The target is a Reelin domain-containing protein from Stentor coeruleus, possibly a single domain of it: MLAYLVFLLYQANSSATIENRINLAIGSNCGSSATYQVTSFIVSPWPISPGEVGEIIMTGTFHDTVHVDEIFILTTYNSESTSVNTIEVQQTFNAGTTKEFQFRNQFSNKQGSYLSKVELVTSTPISCWQFAYTLDD

The starting binder is a 116-residue nanobody: EVQLQASGGGLVQAGGSLRLSCAASRSILKYFDMGWYRQAPGKQRELVASISTWGDTNYPDSVKGRFAISRDNAENTVYLQMNSLKPEDTAVYYCNTSREGGEDFWGQGTQVTVSS

A model of the two together, with the target as the first chain:
Amino acid sequence: MLAYLVFLLYQANSSATIENRINLAIGSNCGSSATYQVTSFIVSPWPISPGEVGEIIMTGTFHDTVHVDEIFILTTYNSESTSVNTIEVQQTFNAGTTKEFQFRNQFSNKQGSYLSKVELVTSTPISCWQFAYTLDD
Amino acid sequence: EVQLQASGGGLVQAGGSLRLSCAASRSILKYFDMGWYRQAPGKQRELVASISTWGDTNYPDSVKGRFAISRDNAENTVYLQMNSLKPEDTAVYYCNTSREGGEDFWGQGTQVTVSS
Repeated sequence: MLAYLVFLLYQANSSATIENRINLAIGSNCGSSATYQVTSFIVSPWPISPGEVGEIIMTGTFHDTVHVDEIFILTTYNSESTSVNTIEVQQTFNAGTTKEFQFRNQFSNKQGSYLSKVELVTSTPISCWQFAYTLDD
Repeated sequence: EVQLQASGGGLVQAGGSLRLSCAASRSILKYFDMGWYRQAPGKQRELVASISTWGDTNYPDSVKGRFAISRDNAENTVYLQMNSLKPEDTAVYYCNTSREGGEDFWGQGTQVTVSS
């Protein structure tokens, strides 16, 4: 992990000056629940190229004590087909905890338009963050 | 990537029974509502059974009392038991997952043919 990337993340997440946000923060909320409220979402490298492995760093605060089973990554290609990847978590987090999830994502080598949703899941999703991207040569 | 695999189709005489299976490549089905759909040539795809994550089932009138959906979390598999089959049940059968407000994803279809 490059110290430079971690430094940029701290500048983006810890500063009260939100207007100077580095372009590494992407996406928007897609959930109706605030149980885990996302405060930062980074994909590196960005923009992502076809076939690249990207690092996703998602930070947020738990507002309830919950046991998180999985992270789901649901990716829709050209608004037509959806695929699901999963990452096991199996951990309990207390209300008030700020937690950073860091994981790798294998991006498709197929050109087109994509929407990826990243969810924390118990029996139902308790968080949803989505980001859109185009894979081009 | 999670894959759904539907199987168990085939040729059966009217009045017979078949059991279709839909297995996921990962132990994730307990997090999704599941459904079975069918599509006959020249017709639109139609729901024939659904089961929620809590086990609630629903069926259209055309199959109610003859078809039963069930899930087996230990096997990570959803089943469709089809009894008293009629020639009108001939179709390609598909399983899917669904989420409230989310995208569905689908398994490959399996052919069911009911001869008179």

The site is a patch of target strands carrying Phe72, Leu74, Val84 and Val121, along with polar and charged residues such as Asp69, Thr82, Lys117 and Glu119. The binder's Glu1 and Val2 lie against target Ser83 and Val84, and CDR1 residues Tyr31 and Phe32 cover target Phe72. In CDR3, Arg99 pairs with target Glu119, while Glu103 and Phe105 meet target Thr82.

All structures and binding outcomes here are computed predictions, with nothing measured experimentally. Numbering is sequential along each chain and follows no antibody scheme. Each trial makes replacements in the reference, the best binder so far.

## Trial 1: Y31L

Tyr31 in CDR1 rests against target Phe72 and Val121. Replacing it with leucine is expected to hurt, so the starting design stays the reference. The variant cannot be placed reliably, but a smaller aliphatic side chain plausibly covers this patch less well than a ring.

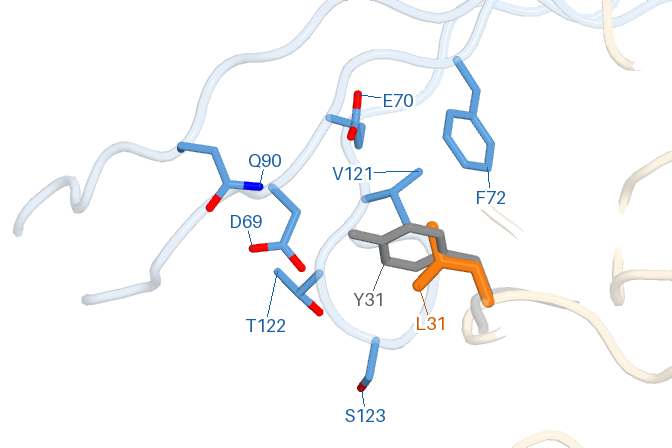
Y31L overlaid on the earlier pose, with the old side chain gray, the new one orange and target residues, including Phe72 and Val121, blue. Each close-up shows one of several predicted models, with close polar atoms joined by dashes; the text follows the consensus of the predictions, so the two can differ.

## Trial 2: E103S

Glu103 in CDR3 contacts target Thr82 and forms a salt bridge with target Lys117. With serine, predicted affinity is lower, and the replacement is dropped. No dependable pose emerges. Losing the charge pair is a possible cause in this version of the loop.

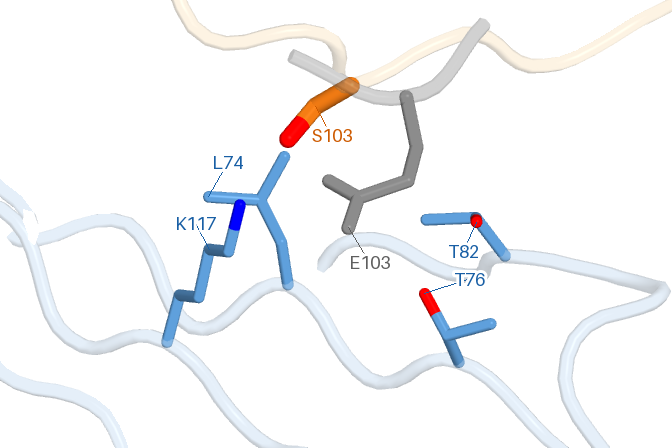
E103S overlaid on the earlier pose, near target Thr82 and Lys117.

## Trial 3: G101E, F105Y

In CDR3, Gly101 has no steady target contact, while Phe105 lies against target Thr82 and Val84. The pair comes out behind in the prediction and is set aside. Its placement is uncertain, and either the new charge or a hydroxyl beside the target valine could be responsible.

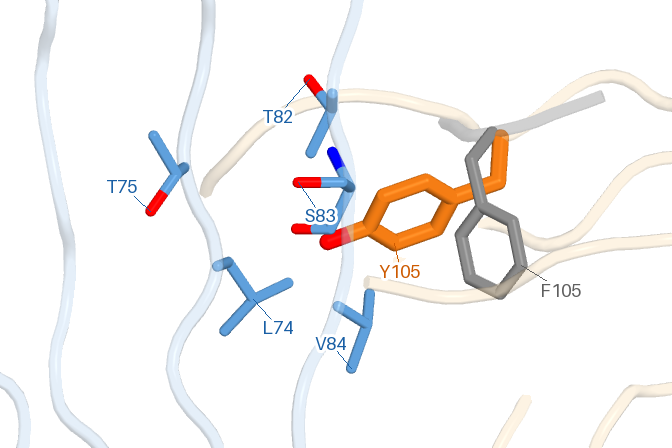
F105Y overlaid on the earlier pose, near target Thr82, Ser83 and Val84.

## Trial 4: D104Y, F105L

Phe105, on target Thr82 and Val84, now becomes leucine, and Asp104, which only grazes Thr82, becomes tyrosine. This variant is expected to be a stronger binder and becomes the reference.

Tyr104 hydrogen-bonds through its backbone to target Thr82, including a main-chain pairing. Leu105 makes only light contact, and binder Glu103 gains packing against target Leu74. The loop may sit better along the target strand, though neither replacement can be credited alone.

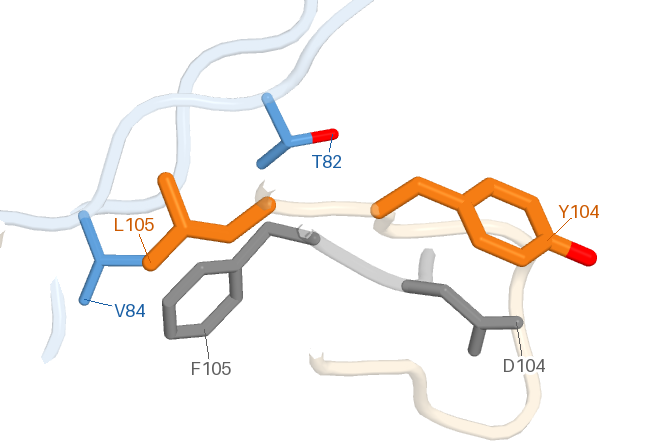
D104Y and F105L beside target Thr82 and Val84.

## Trial 5: I28Y, G101Y

Ile28 in CDR1 brushes target Phe72 and Thr86, and Gly101 just reaches target Lys117. Tyrosines at both positions give much lower predicted affinity, and neither is kept. Crowding by the large rings is conceivable, but there is no trustworthy pose to check.

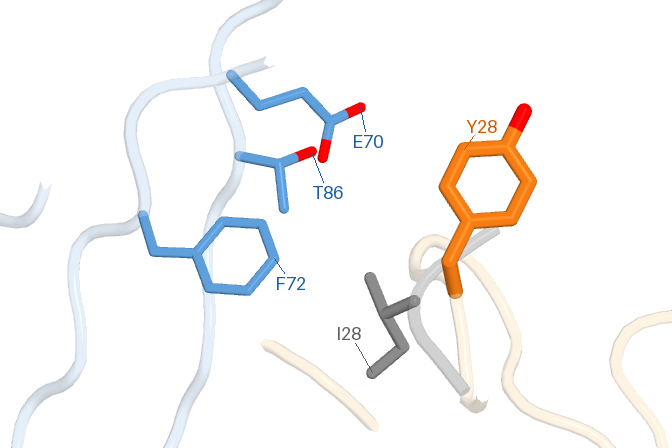
I28Y overlaid on the earlier pose, near target Glu70, Phe72 and Thr86.

## Trial 6: K30N, G101Q, L105S

All three old residues touch the target lightly: CDR1 Lys30 at Asp69, Gly101 at Lys117, and Leu105 at Thr82 and Val84. The variant falls far behind in the prediction and is discarded. Its contacts are unresolved. Removing a positive charge near the aspartate, or a nonpolar group near the valine, may contribute.

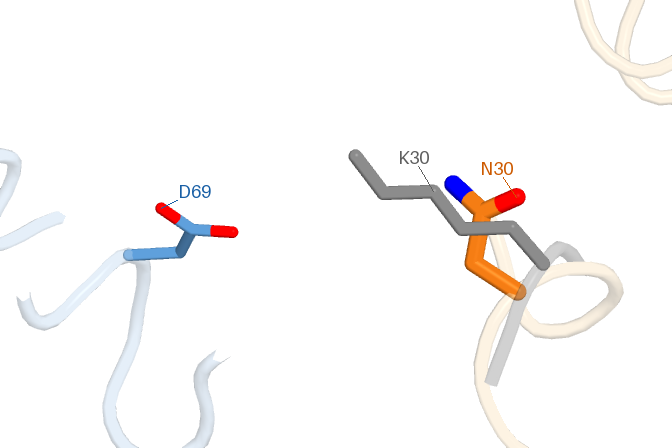
K30N overlaid on the earlier pose, near target Asp69.

## Trial 7: I28F, F32Y, Y104E

Ile28 grazes target Phe72 and Thr86, Phe32 sits against target Phe72 and Leu74, and the Tyr104 backbone bonds to target Thr82. These replacements are expected to hurt greatly, and the reference holds. The complex is poorly defined, so extra bulk around target Phe72 and a charge at binder position 104 are only candidate causes.

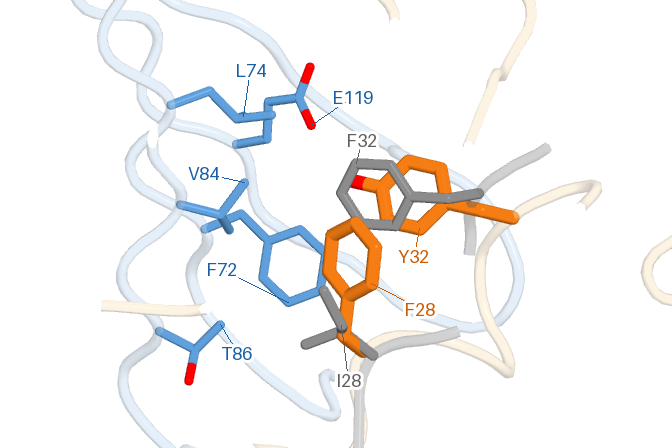
I28F and F32Y with target Phe72, Leu74, Val84 and Thr86.

## Trial 8: E103D, Y104Q, L105S

Glu103 contacts target Leu74, Thr82 and Lys117, Tyr104 bonds to target Thr82, and Leu105 skims target Thr82 and Val84. Predicted affinity drops sharply, and the set is not kept. No reliable pose results. An entirely polar stretch probably suits the target's leucine and valine poorly.

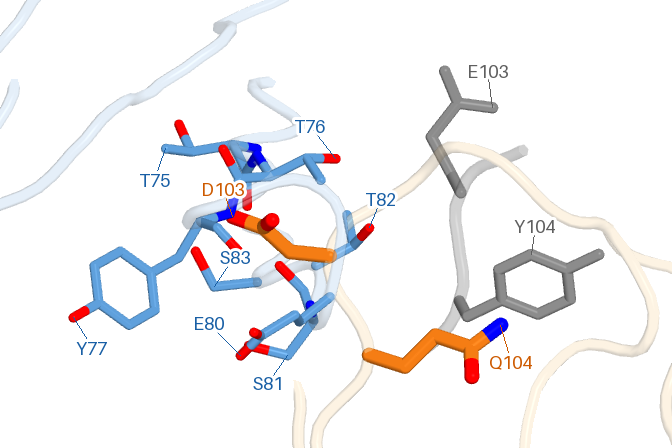
E103D and Y104Q overlaid on the earlier pose, near target Thr76, Ser81 and Thr82.

## Trial 9: Y31G, G101S

In the reference, Tyr31 hydrogen-bonds to target Asp69 and covers target Phe72, Val121 and Ser123, while Gly101 grazes target Lys117. The variant is expected to be a much weaker binder and is dropped. Its position is uncertain. Loss of the tyrosine side chain is the likelier cause, although this trial does not isolate it.

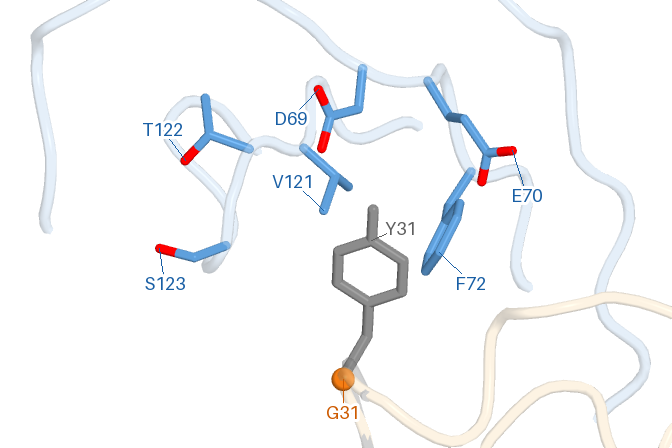
Y31G overlaid on the earlier pose, near target Asp69, Phe72 and Val121.

## Trial 10: S27G, D56S, Y104I

Ser27 in CDR1 lightly touches target Glu70, Asp56 in CDR2 has no steady contact, and Tyr104 bonds through its backbone to target Thr82. The variant comes out ahead in the prediction, and all three replacements enter the reference.

Ile104 keeps the backbone bonds, which need no aromatic ring. Gly27 remains marginal and Ser56 finds no partner, so the contacts do not explain the gain.

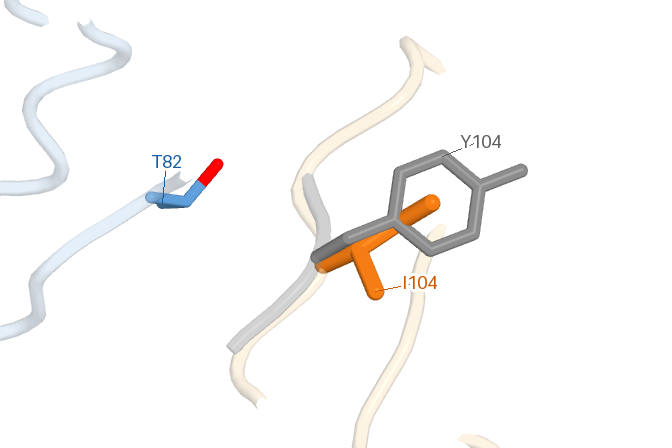
Y104I beside target Thr82.

## Trial 11: G102L

Gly102 in CDR3 makes only glancing contact with target Thr82. Leucine here is expected to help and is carried forward.

Leu102 itself has no steady target contact, but its neighbours change. Ile104 now packs against target Leu74 and Thr82, and Leu105 against target Val84, while Glu103 loses its packing and its salt bridge to target Lys117. Replacing a flexible glycine may favor a loop shape whose nonpolar contacts outweigh that charge pair.

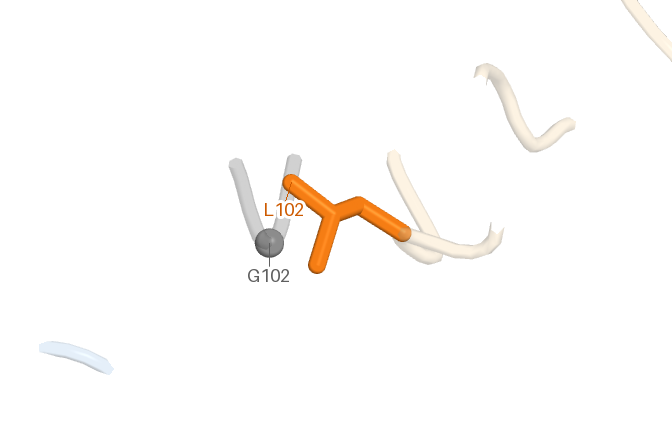
G102L, with no target residue close enough to be drawn.

## Trial 12: L29I, E103S

Leu29 in CDR1 has no steady target contact, and Glu103 now only brushes target Thr82. Predicted affinity is higher, and this variant becomes the reference.

Neither new residue engages the target steadily, leaving the gain unexplained. E103S alone is unfavorable in trial 2, where it removes a salt bridge. Here that bridge is already gone, which probably makes the glutamate dispensable.

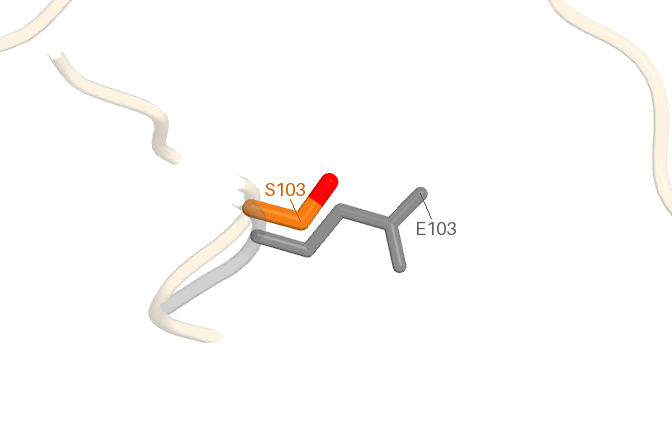
E103S, with no target residue near enough to appear.

## Trial 13: G27S, I104S, L105F

Gly27 has no steady contact, Ile104 rests on target Leu74 and Thr82, and Leu105 on target Ser83 and Val84. The prediction puts this variant far behind, leaving the reference unchanged.

Ser104 retains only target Thr82, and Phe105 only target Val84. Binder Glu1 and Val2 lose their backbone bonds to the target strand. New contacts, including a salt bridge from binder Glu100 to target Lys117, apparently cannot make up for the lost packing and loosened N-terminus.

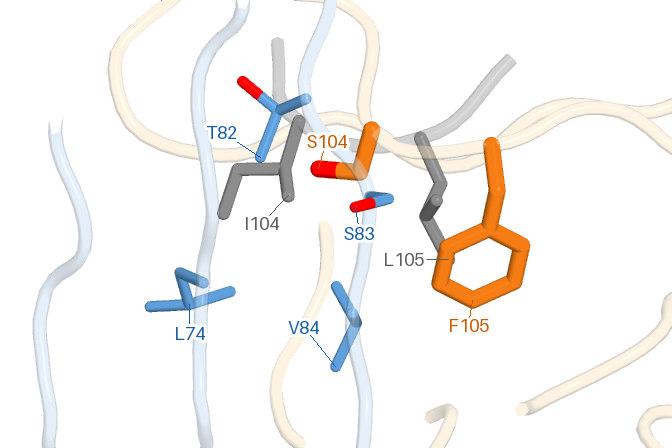
I104S and L105F with target Leu74, Thr82, Ser83 and Val84.

## Trial 14: R26Y, R99V

Arg26 in CDR1 hydrogen-bonds to target Thr86, while Arg99 pairs with target Glu119 and lies against target Pro125. Replacing both is expected to hurt badly, so the arginines stay. The variant has no dependable pose. Valine cannot form the salt bridge, a plausible cost that cannot be separated from the effect of R26Y.

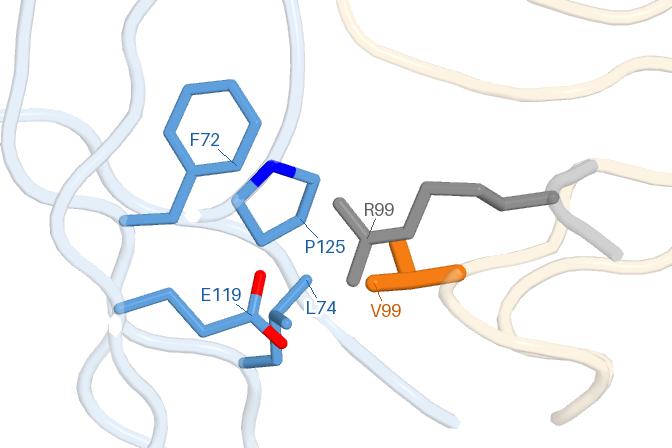
R99V with target Phe72, Leu74, Glu119 and Pro125.

## Trial 15: I104F, L105N

Ile104 and Leu105 together cover target Leu74 and Thr82 through Val84. With phenylalanine and asparagine, predicted affinity is much lower, and the pair is rejected.

The pose shifts: Phe104 moves onto target Val84, Asn105 has no steady contact, and binder Glu1 loses its bond to target Asn85. Binder Arg26 gains a salt bridge to target Glu70, but the two aliphatic side chains seem to fit this surface better.

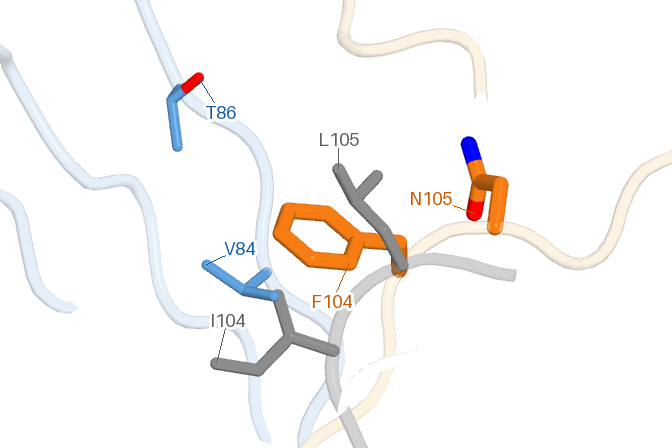
I104F and L105N near target Val84 and Thr86, with the old binder overlaid on the new pose.

## Trial 16: I28V, F32W, L105N

Ile28 and Phe32 both press against target Phe72, and Leu105 against target Ser83 and Val84. A far weaker binder is expected, and the reference stands. No reliable contacts can be assigned. Resizing two side chains around the target ring may spoil the fit, and a polar residue at binder position 105 may add to the loss.

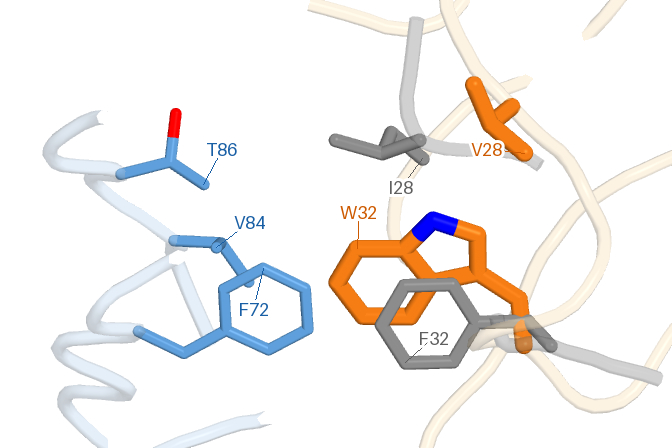
I28V and F32W with target Phe72, Val84 and Thr86.

## Trial 17: Y31L

Tyr31 now hydrogen-bonds to target Asp69 and contacts target Glu70, Phe72, Val121 and Ser123. Leucine comes out far behind in the prediction and is not adopted.

Leu31 still reaches target Phe72, Val121 and Ser123 but loses Asp69 and Glu70. Since this is a lone replacement, it suggests that tyrosine's reach and hydroxyl matter beyond simple nonpolar cover, in agreement with trial 1.

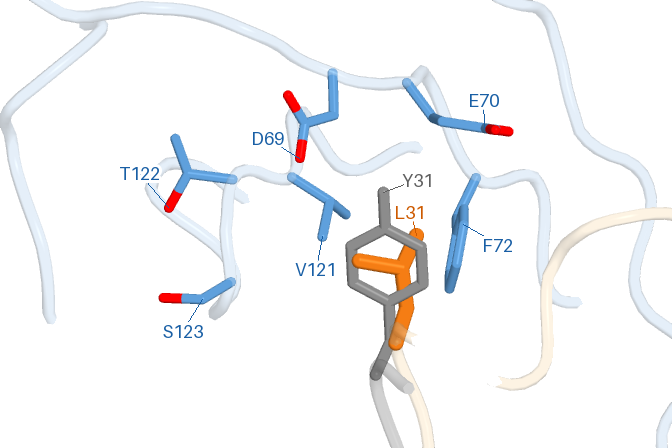
Y31L with target Asp69, Glu70, Phe72, Val121 and Ser123.

## Trial 18: Y31P, L105S

Tyr31 spans the target patch around Asp69, Phe72 and Val121, and Leu105 lies on target Ser83 and Val84. Predicted affinity falls steeply, and the reference is retained.

The binder takes a different pose, with Pro31 on target Phe72 and Val84 and Ser105 lacking a steady partner. Losing side-chain contacts in both loops probably undermines the earlier arrangement.

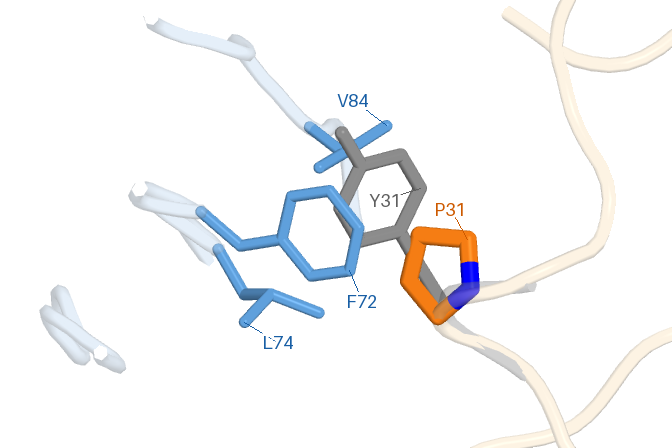
Y31P near target Phe72, Leu74 and Val84, with the old binder overlaid on the new pose.

## Final design

The best design is the reference from trial 12, which comes out far ahead of the start in the prediction: EVQLQASGGGLVQAGGSLRLSCAASRGIIKYFDMGWYRQAPGKQRELVASISTWGSTNYPDSVKGRFAISRDNAENTVYLQMNSLKPEDTAVYYCNTSREGLSILWGQGTQVTVSS

It carries S27G, L29I, D56S, G102L, E103S, D104I and F105L, and its interface is modelled with moderate confidence.

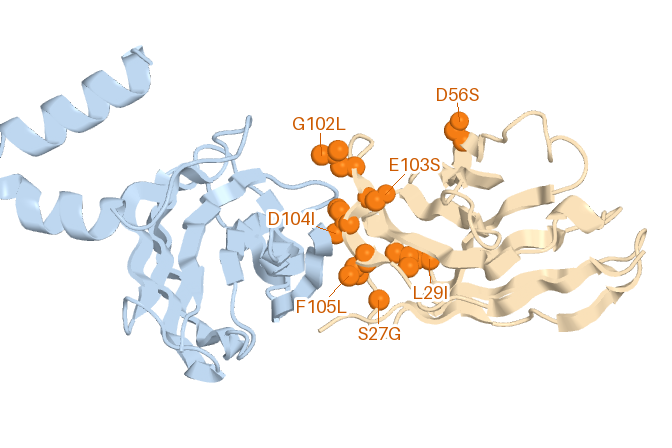
The final complex, with the target pale blue, the binder pale orange and side chains that differ from the start as orange spheres.

## What this target wants

In CDR1, the predictions favor nonpolar cover for target Phe72, supplied by Ile28, Tyr31 and Phe32. Tyrosine at 31 has the clearest support, probably because it both packs and hydrogen-bonds to target Asp69. Positions 28 and 32 are varied only in combinations, so their preferences are less certain.

In CDR3, they favor aliphatic side chains: Ile104 on target Leu74 and Thr82, and Leu105 on target Ser83 and Val84. Leu102 appears to support this arrangement indirectly, and with it the salt bridge to target Lys117 seems unnecessary. The favored design also keeps backbone bonds from binder Glu1 and Val2 to target Asn85 and Val84, along with binder Arg26 at target Thr86 and Arg99 at target Glu119.

The predictions argue against a smaller side chain at binder position 31. On the looser evidence of combined replacements, they also disfavor larger rings at 28 or 32, serine, glutamine or glutamate at 104, polar residues at 105, and removing both arginines.